Substitutions in a minibinder against a Nocardia phosphotransferase

The target was a phosphotransferase from Nocardia, possibly a single domain of the enzyme. Its binding site was a largely hydrophobic surface of helices, strands and loops, with a few charged side chains.

Target sequence: MRNLDQLAGPETRWLAWAEGETLLHTDLRPDNLLVTAGGTVVVVDWAWPCRGAAWVDLAFLAPAIAGAGIDPDPILADQPTTRDLDPVAVDSLLCAMVGYWATQSRLPGPPRSPGLRAYQARAAQTSLTWLKSRTGRS

Starting binder, 82 residues: MSRKERVLFKAVDLVSNPENNEERIKSLGIVLDISPEYSSPSFRSSSSSSSSIGGIPPDILEKAEKYKEEYKGEDLGLERID

The two are predicted to dock like this:
């Protein structure tokens, strides 16, 4: 809830598609993914959970996919929550995420998370590069 | 395909498919039971408000509590992907 409210400030178009009943994590990144011995993924660090549309969490995860060298766009085209989604929704949210992370990366690092600002700077740049690729493709 | 890539693809399926919402709630339940270190201190509050406490709908929390009890005391062999 609070995390999404901060993203909605300067860029708001994505809000038109954000309603839903899915449990959202809203801070998905590799540090928050664990794997069981059986190979199942467990999501941790639920700091800002809320209800919403499933595509929102996929959009939060996609910069990590891009950072691993994997093109997120074919993945989005395959998923039920994003394959028929107006591309403005993802583009709008990415724009908001880039702005938020870039701004936050300039703040002093918190004592309990000394790597947070460096991650935010990398995520902003990765997301910006991906966003430029999306808007230049068609 | 690397182990990290496989885990990322599993995470994509988990978060993007509405049919897997129950599996996501299982993850929350596991976190509630097995490791306080994976529970964010801000899970219950934020730096300037307590709105994060109201972020989990009561019906979802009730389901997560059932999964917490189901996995109580189990060693799941949790590992980071990095």
């Amino acid at each position: 809830m609070r995390n999404l409210d901060q993203l909605a400030g300067p860029e708001t178009r994505w809000l038109a598609w954000a309603e839903g009943e899915t449990l959202l994590h809203t801070d998905l990144r590799p540090d928050n993914l664990l794997v069981t011995a059986g190979g199942t993924v467990v999501v941790v660090d639920w700091a800002w959970p809320c209800r919403g549309a499933a595509w929102v969490d996929l959009a939060f995860l996609a910069p990590a996919i891009a950072g691993a060298g994997i093109d997120p766009d074919p993945i989005l085209a395959d998923q039920p929550t994003t394959r028929d989604l107006d591309p403005v929704a993802v583009d709008s949210l990415l724009c908001a995420m880039v702005g938020y992370w870039a701004t936050q990366s300039r703040l002093p690092g918190p004592p309990r998370s000394p790597g947070l600002r460096a991650y935010q700077a990398r995520a902003a740049q990765t997301s910006l590069t991906w966003l430029k690729s999306r808007t230049g493709r068609s | 395909m690397s182990r990290k890539e496989r885990v990322l693809f599993k995470a994509v399926d988990l978060v993007s498919n509405p049919e897997n919402n129950e599996e996501r709630i299982k993850s929350l339940g596991i976190v509630l039971d097995i490791s306080p270190e994976y529970s964010s201190p801000s899970f219950r509050s934020s730096s300037s408000s307590s709105s994060s406490i109201g972020g989990i709908p009561p019906d979802i929390l009730e389901k997560a509590e059932k999964y917490k009890e189901e996995y109580k005391g189990e060693d799941l062999g949790l590992e980071r992907i990095d």

All structures were computed, and every verdict on binding came from a prediction about the interface rather than a measurement.

At the start, the binder's first helix lay against target L33, L58, I70 and I75, and its second against target L23 and V42 to W46. The third helix reached target L23 and R51, and the C-terminal tail ran along target P30 to A37. Each variant was made from the running best and compared with it.

Variant 1 changed S to V at position 49 and G to F at position 55, both in a loop. S49 had no stable contact, and G55 grazed target P49 and C50. The pair was predicted to be neutral and was not kept. V49 reached target W14, while F55 only brushed target C50, so the added hydrophobic surface probably remained mostly exposed.

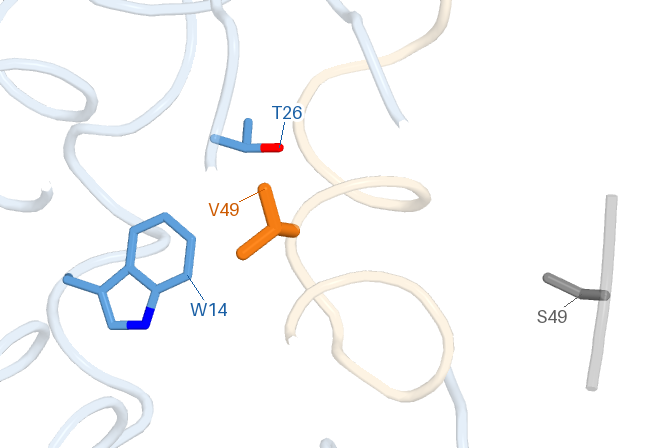
S to V at position 49 near target W14 and T26, with the old binder overlaid on the new pose, the old side chain gray, the new one orange and target residues blue. These views use one predicted model apiece and draw its polar contacts as dashes; the text follows the consensus of the predictions, so the two can differ.

Variant 2 changed R to K at position 24 in the second helix. R24 rested on target T22, hydrogen-bonded to the backbone of target L23 and formed a salt bridge with target D57. Computed binding went up, and this became the running best. K24 preserved both polar interactions and now lay against target L23 and W46, although binder S16 lost its hydrogen bond to target Q79. The slimmer lysine may have fitted these hydrophobic neighbours better while supplying the same charge.

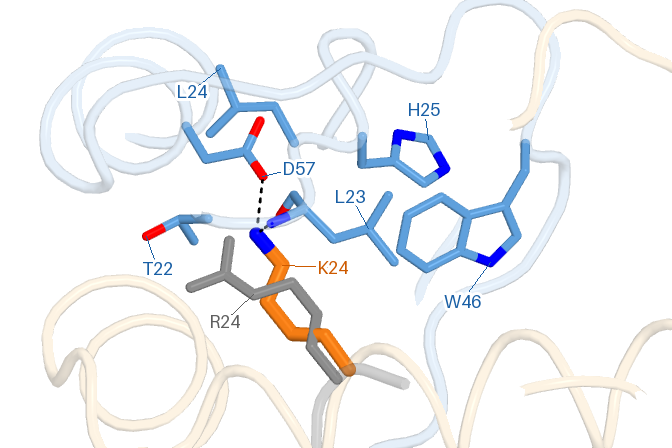
R to K at position 24, with target T22, L23, L24, H25, W46 and D57.

Variant 3 combined V to P at position 7, F to Y at position 9, L to I at position 28 and D to H at position 82. V7 touched target V35, F9 target I70 and I75, and binder L28 target W46, while D82 sat near the like charge of target D31. The predicted effect was negative, and the set was dropped. The first three positions kept those partners and the charge repulsion disappeared, but binder K10, I25 and I56 lost packing. Proline may have strained the first helix, though its effect was not isolated.

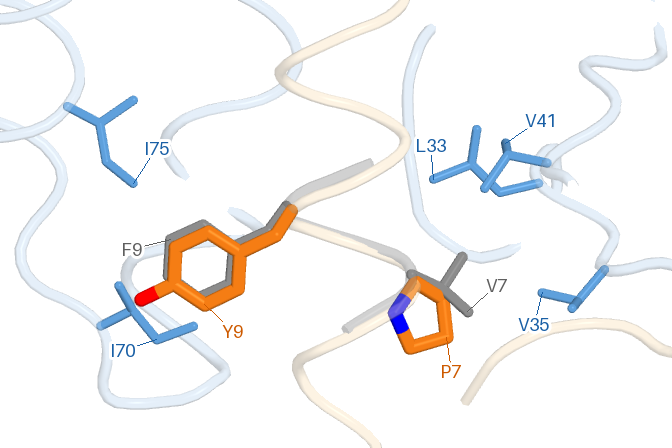
F to Y at position 9 and V to P at position 7, with target V35, I70 and I75.

Variant 4 changed S to L at position 46, a loop residue without a lasting target contact. Computed binding stayed level, and the running best stood. Binder Y38 gained contact with target V44, but the leucine itself found no partner, which probably explained the lack of effect.

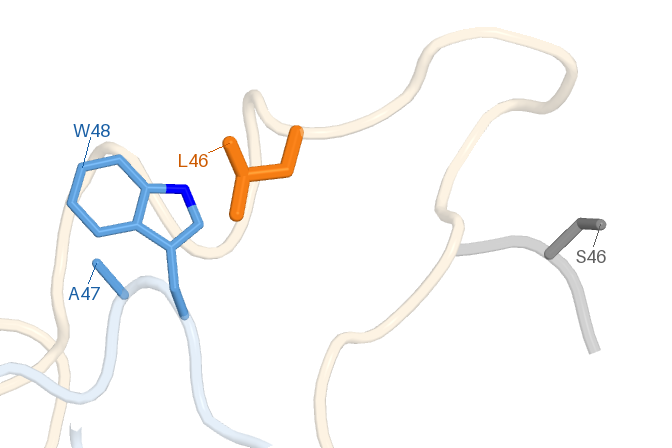
S to L at position 46 near target A47 and W48, with the old binder overlaid on the new pose.

Variant 5 changed I to M at position 25 and S to M at position 27 in the second helix. I25 touched target L23, while S27 lay against target V42 and V43 and hydrogen-bonded to the latter's backbone. The variant was inferior by the score and was discarded. M25 made no consistent contact, M27 kept the packing without the hydrogen bond, and binder I30 left target V42. Long, flexible side chains may have fitted this face poorly.

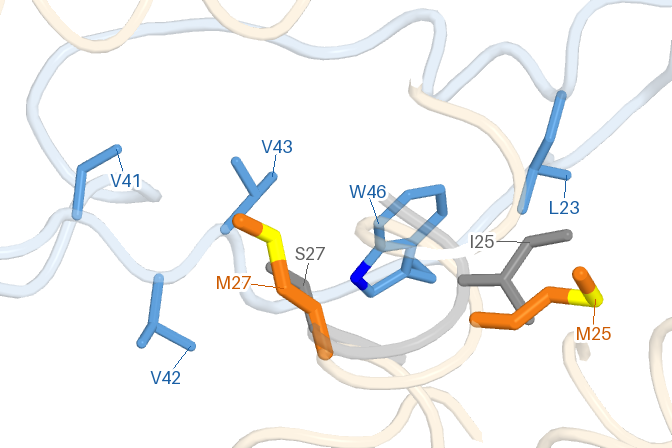
S to M at position 27 and I to M at position 25, with target L23, V42 and V43.

Variant 6 changed S to T at position 27 and V to A at position 31. S27 had its contacts with target V42 and V43, and V31 leaned on target V44 and W46. The pair was predicted to be beneficial and joined K24 in the running best. T27 touched target V42 without the backbone hydrogen bond, and A31 retained only target V44. These reduced contacts did not explain the gain, although the helix may have settled more comfortably.

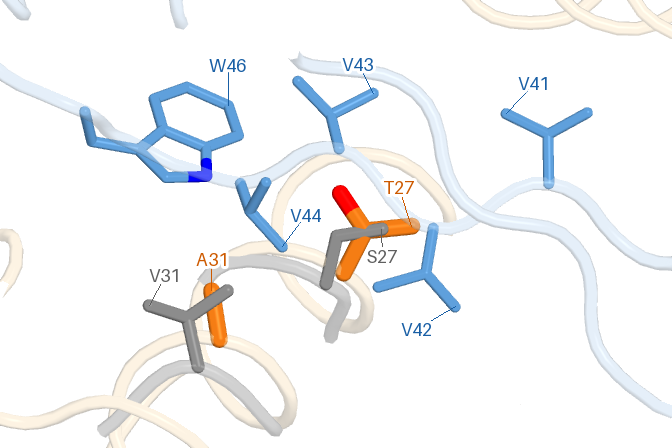
S to T at position 27 and V to A at position 31, with target V41 to V44 and W46.

Variant 7 changed F to L at position 43 and I to V at position 56, two loop residues that both touched target P49. It was equivalent by the score and was not adopted. V56 held that contact, whereas L43 lost it, suggesting that the aromatic ring had contributed little.

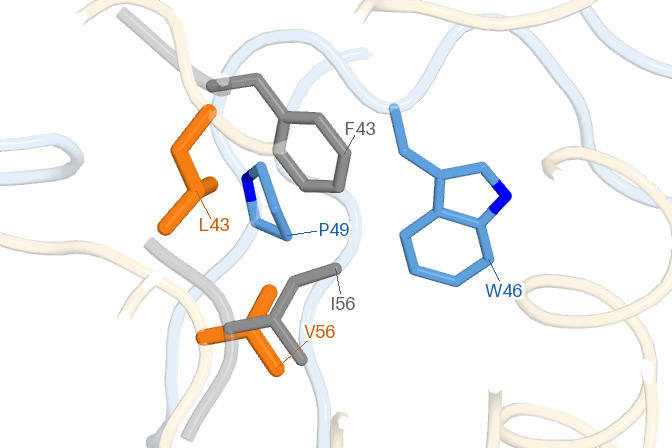
F to L at position 43 and I to V at position 56, with target W46 and P49.

Variant 8 combined N to I at position 17, I to M at position 25, S to A at position 40 and L to M at position 78. N17 and S40 skimmed target P80 and A47, respectively. I25 touched target L23, and L78 lay on target L34, T36 and V42. Computed binding went down sharply, and none was kept. M78 retained its partners and the other three made only glancing contacts, but the binder shifted and K24 lost its salt bridge to target D57. That loss plausibly mattered, though no single substitution could be blamed.

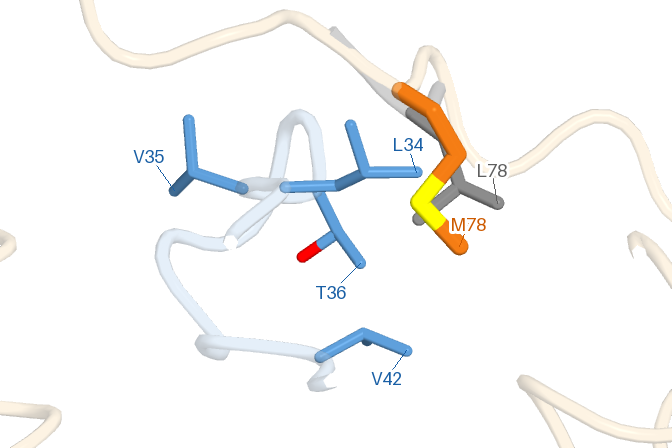
L to M at position 78, with target L34, V35, T36 and V42.

Variant 9 combined L to W at position 8, K to T at position 24, L to Y at position 28 and F to Y at position 43. L8 loosely faced target L33, L61, A64 and A68. Binder K24 and L28 both touched target L23 and W46, K24 also paired with target D57, and F43 touched target P49. The set was predicted to be strongly deleterious and was rejected. W8 packed broadly against its hydrophobic neighbours, but binder F9, K10 and A11 lost contacts. T24 lacked the salt bridge and backbone hydrogen bond, Y28 kept only target W46, and Y43 had no stable partner. Loss of the lysine and crowding along the first helix were both likely costs.

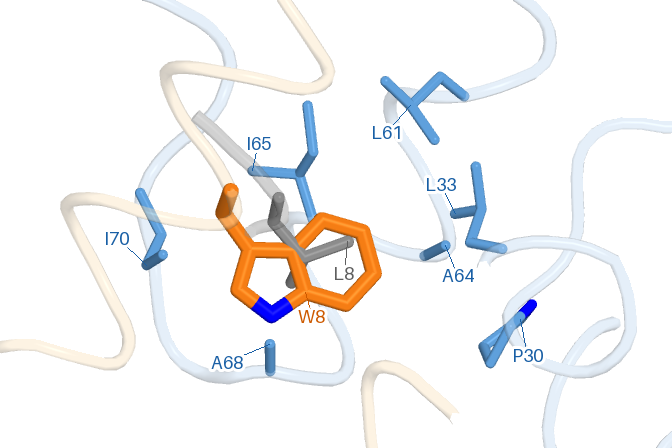
L to W at position 8, with target L33, L61, A64, I65, A68 and I70.

Variant 10 changed L to M at position 8 and T to V at position 27. L8 made only light contact around target L61 and A64, and T27 touched target V42. The predicted effect was negative, so the running best was unchanged. M8 packed against target L33, L61, A64, I65 and I70, and V27 against target V42 and V43, while binder I25 left target L23. The richer packing did not account for the decline; losing the I25 contact or the hydroxyl at position 27 may have outweighed it.

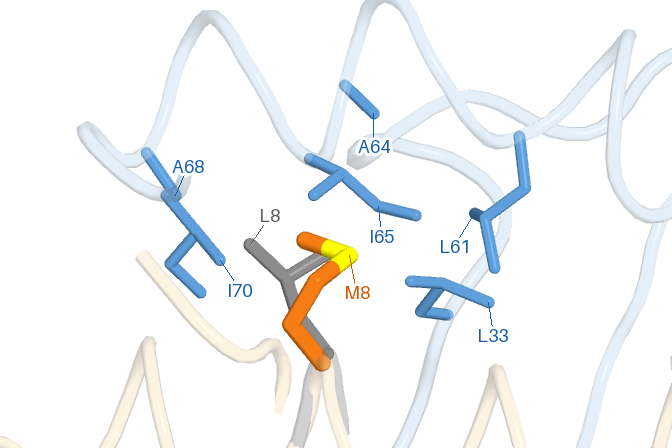
L to M at position 8, with target L33, L61, A64, I65, A68 and I70.

Variant 11 combined T to E at position 27, A to G at position 31, Y to F at position 38 and F to D at position 43. The old residues touched target V42, V44, W46 and P49, respectively. The variant was far inferior by the score and was set aside. It could not be placed reliably on the target, so its contacts were unknown. Acidic groups facing hydrophobic surface and a helix-weakening glycine were possible causes.

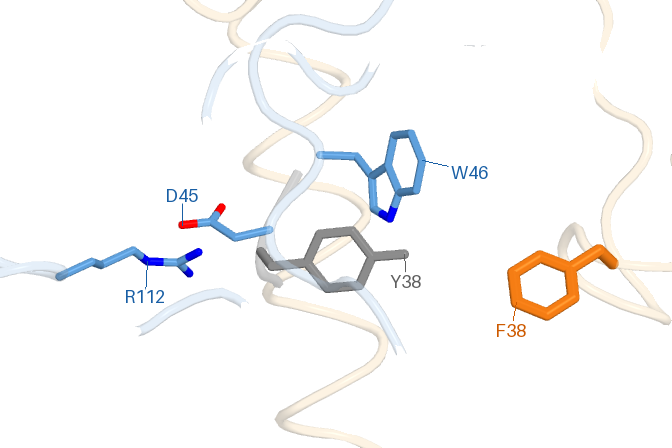
Y to F at position 38 near target D45, W46 and R112, with the variant overlaid on the earlier design's pose.

Variant 12 combined S to E at position 51, I to M at position 60, E to L at position 65 and D to N at position 82. Only I60, in the third helix, had steady partners, target L23 and R51. Computed binding went up, and all four substitutions entered the running best. M60 additionally reached target T22, N82 hydrogen-bonded to target D31, and binder P18, Y38 and P57 gained packing. E51 and L65 had no lasting contacts. The longer methionine and a neutral amide beside the target's aspartate were plausible contributors, but neither was tested alone.

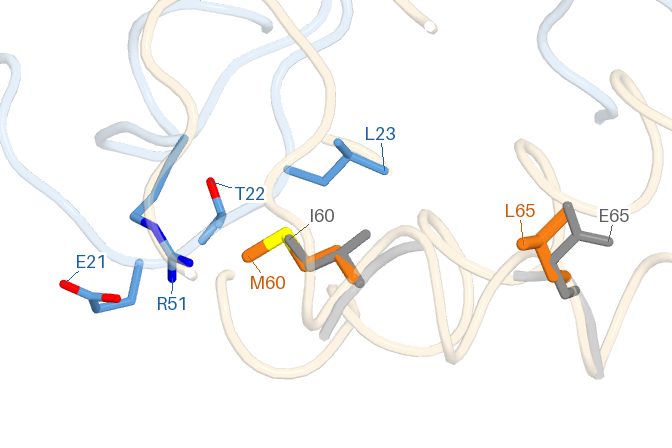
I to M at position 60 and E to L at position 65, with target E21, T22, L23 and R51.

Variant 13 combined V to I at position 15, N to F at position 21, T to S at position 27 and M to I at position 60. V15 touched target L28, D57 and L58, and N21 touched target T22 and hydrogen-bonded to the backbone of target L23. T27 lay on target V42 and V43, and M60 on target T22, L23 and R51. The combination was predicted to be deleterious and was dropped. I15 added target L61 and S27 traded packing for its earlier hydrogen bond, but F21 disengaged and I60 kept only target L23. Binder S16 and N17 also lost contacts with target Q79 to T81. A looser hold there and around target T22 probably outweighed the gains.

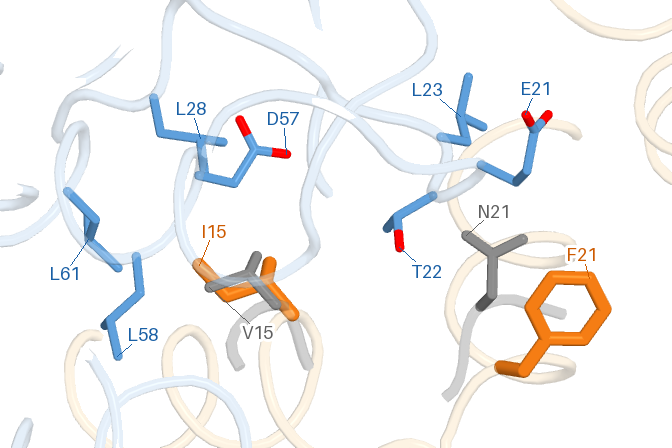
V to I at position 15 and N to F at position 21, with target T22, L23, L28, D57, L58 and L61.

Variant 14 changed S to L at position 46 and I to L at position 53, loop positions with no regular target partner. The predicted effect was negligible, and neither was retained. L46 grazed target A47, L53 stayed free, and binder M60 lost contact with target R51. This part of the loop appeared to add little to the interface.

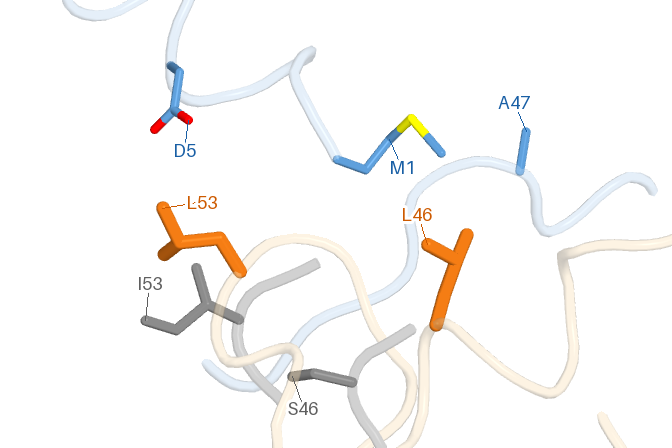
S to L at position 46 and I to L at position 53, with target M1, D5 and A47 and the old binder overlaid on the new pose.

Variant 15 changed I to V at position 56, where the isoleucine rested on target P49. Computed binding was essentially unchanged, and isoleucine stayed. V56 kept the contact, although binder P57 left target C50, so the extra carbon seemed dispensable.

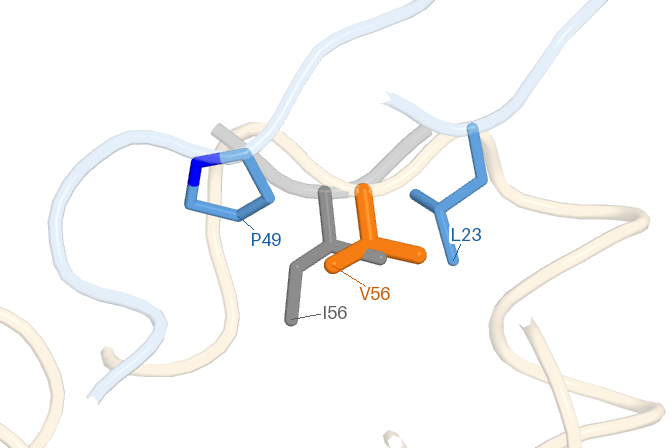
I to V at position 56, with target L23 and P49.

Variant 16 changed E to Y at position 79 and I to M at position 81 in the tail. E79 shared a backbone hydrogen bond with target V35, and I81 touched target P30 and L33. The pair was inferior by the score and was not kept. Y79 added packing against target V35 and M81 added a backbone hydrogen bond to target L33, while binder K4 lost target P30. These contacts offered no clear explanation for the decline.

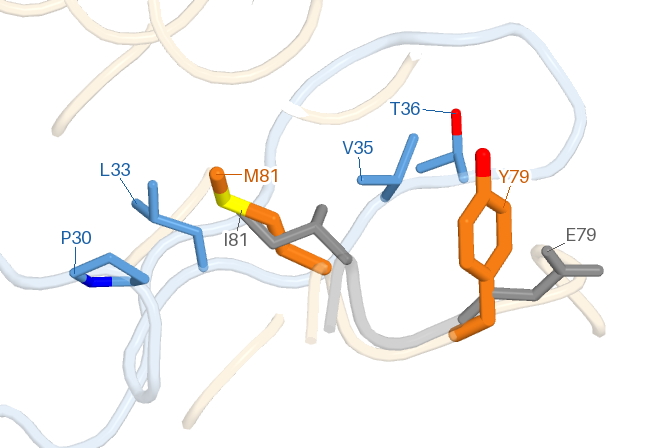
E to Y at position 79 and I to M at position 81, with target P30, L33, V35 and T36.

The overall best was variant 12, which was far superior to the start by the score and had a confidently predicted interface. It carried the new residues K24, T27, A31, E51, M60, L65 and N82.

Final binder: MSRKERVLFKAVDLVSNPENNEEKIKTLGIALDISPEYSSPSFRSSSSSSESIGGIPPDMLEKALKYKEEYKGEDLGLERIN

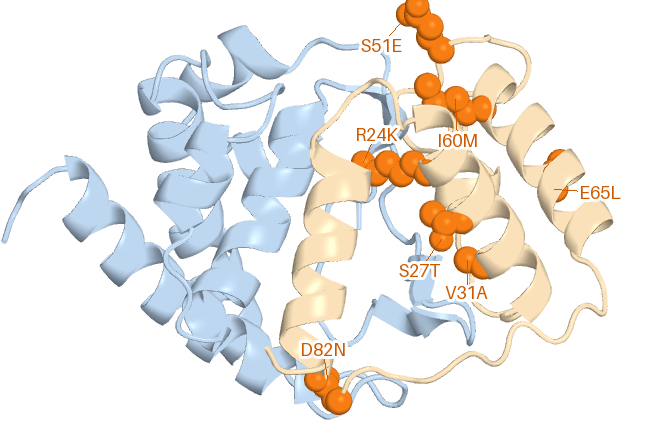
The final complex, with the target pale blue, the binder pale orange and side chains that differ from the start as orange spheres.

The predictions favored a broad hydrophobic interface secured by a few polar interactions. The clearest preference was lysine at binder position 24, linking target D57 and the backbone of target L23, with binder N21 bonding to the same backbone. Binder F9, V12 and V15 covered the target's helices, I25 and L28 lay on target L23, and L78 and I81 held the tail along a target strand. Binder D59 paired with target R51. Threonine at position 27 and alanine at position 31 were favored together against target V42 to V44, while methionine at position 60 and asparagine at position 82 were favored as part of a larger set.

The predictions disfavored combinations that lost the polar interactions at binder positions 21 or 24, put proline or glycine in the contacting helices, or placed long or charged side chains at position 27. Extra packing at positions 8 and 79 came with lower computed binding in the combinations tried, and hydrophobic additions to the serine-rich loop brought no predicted benefit.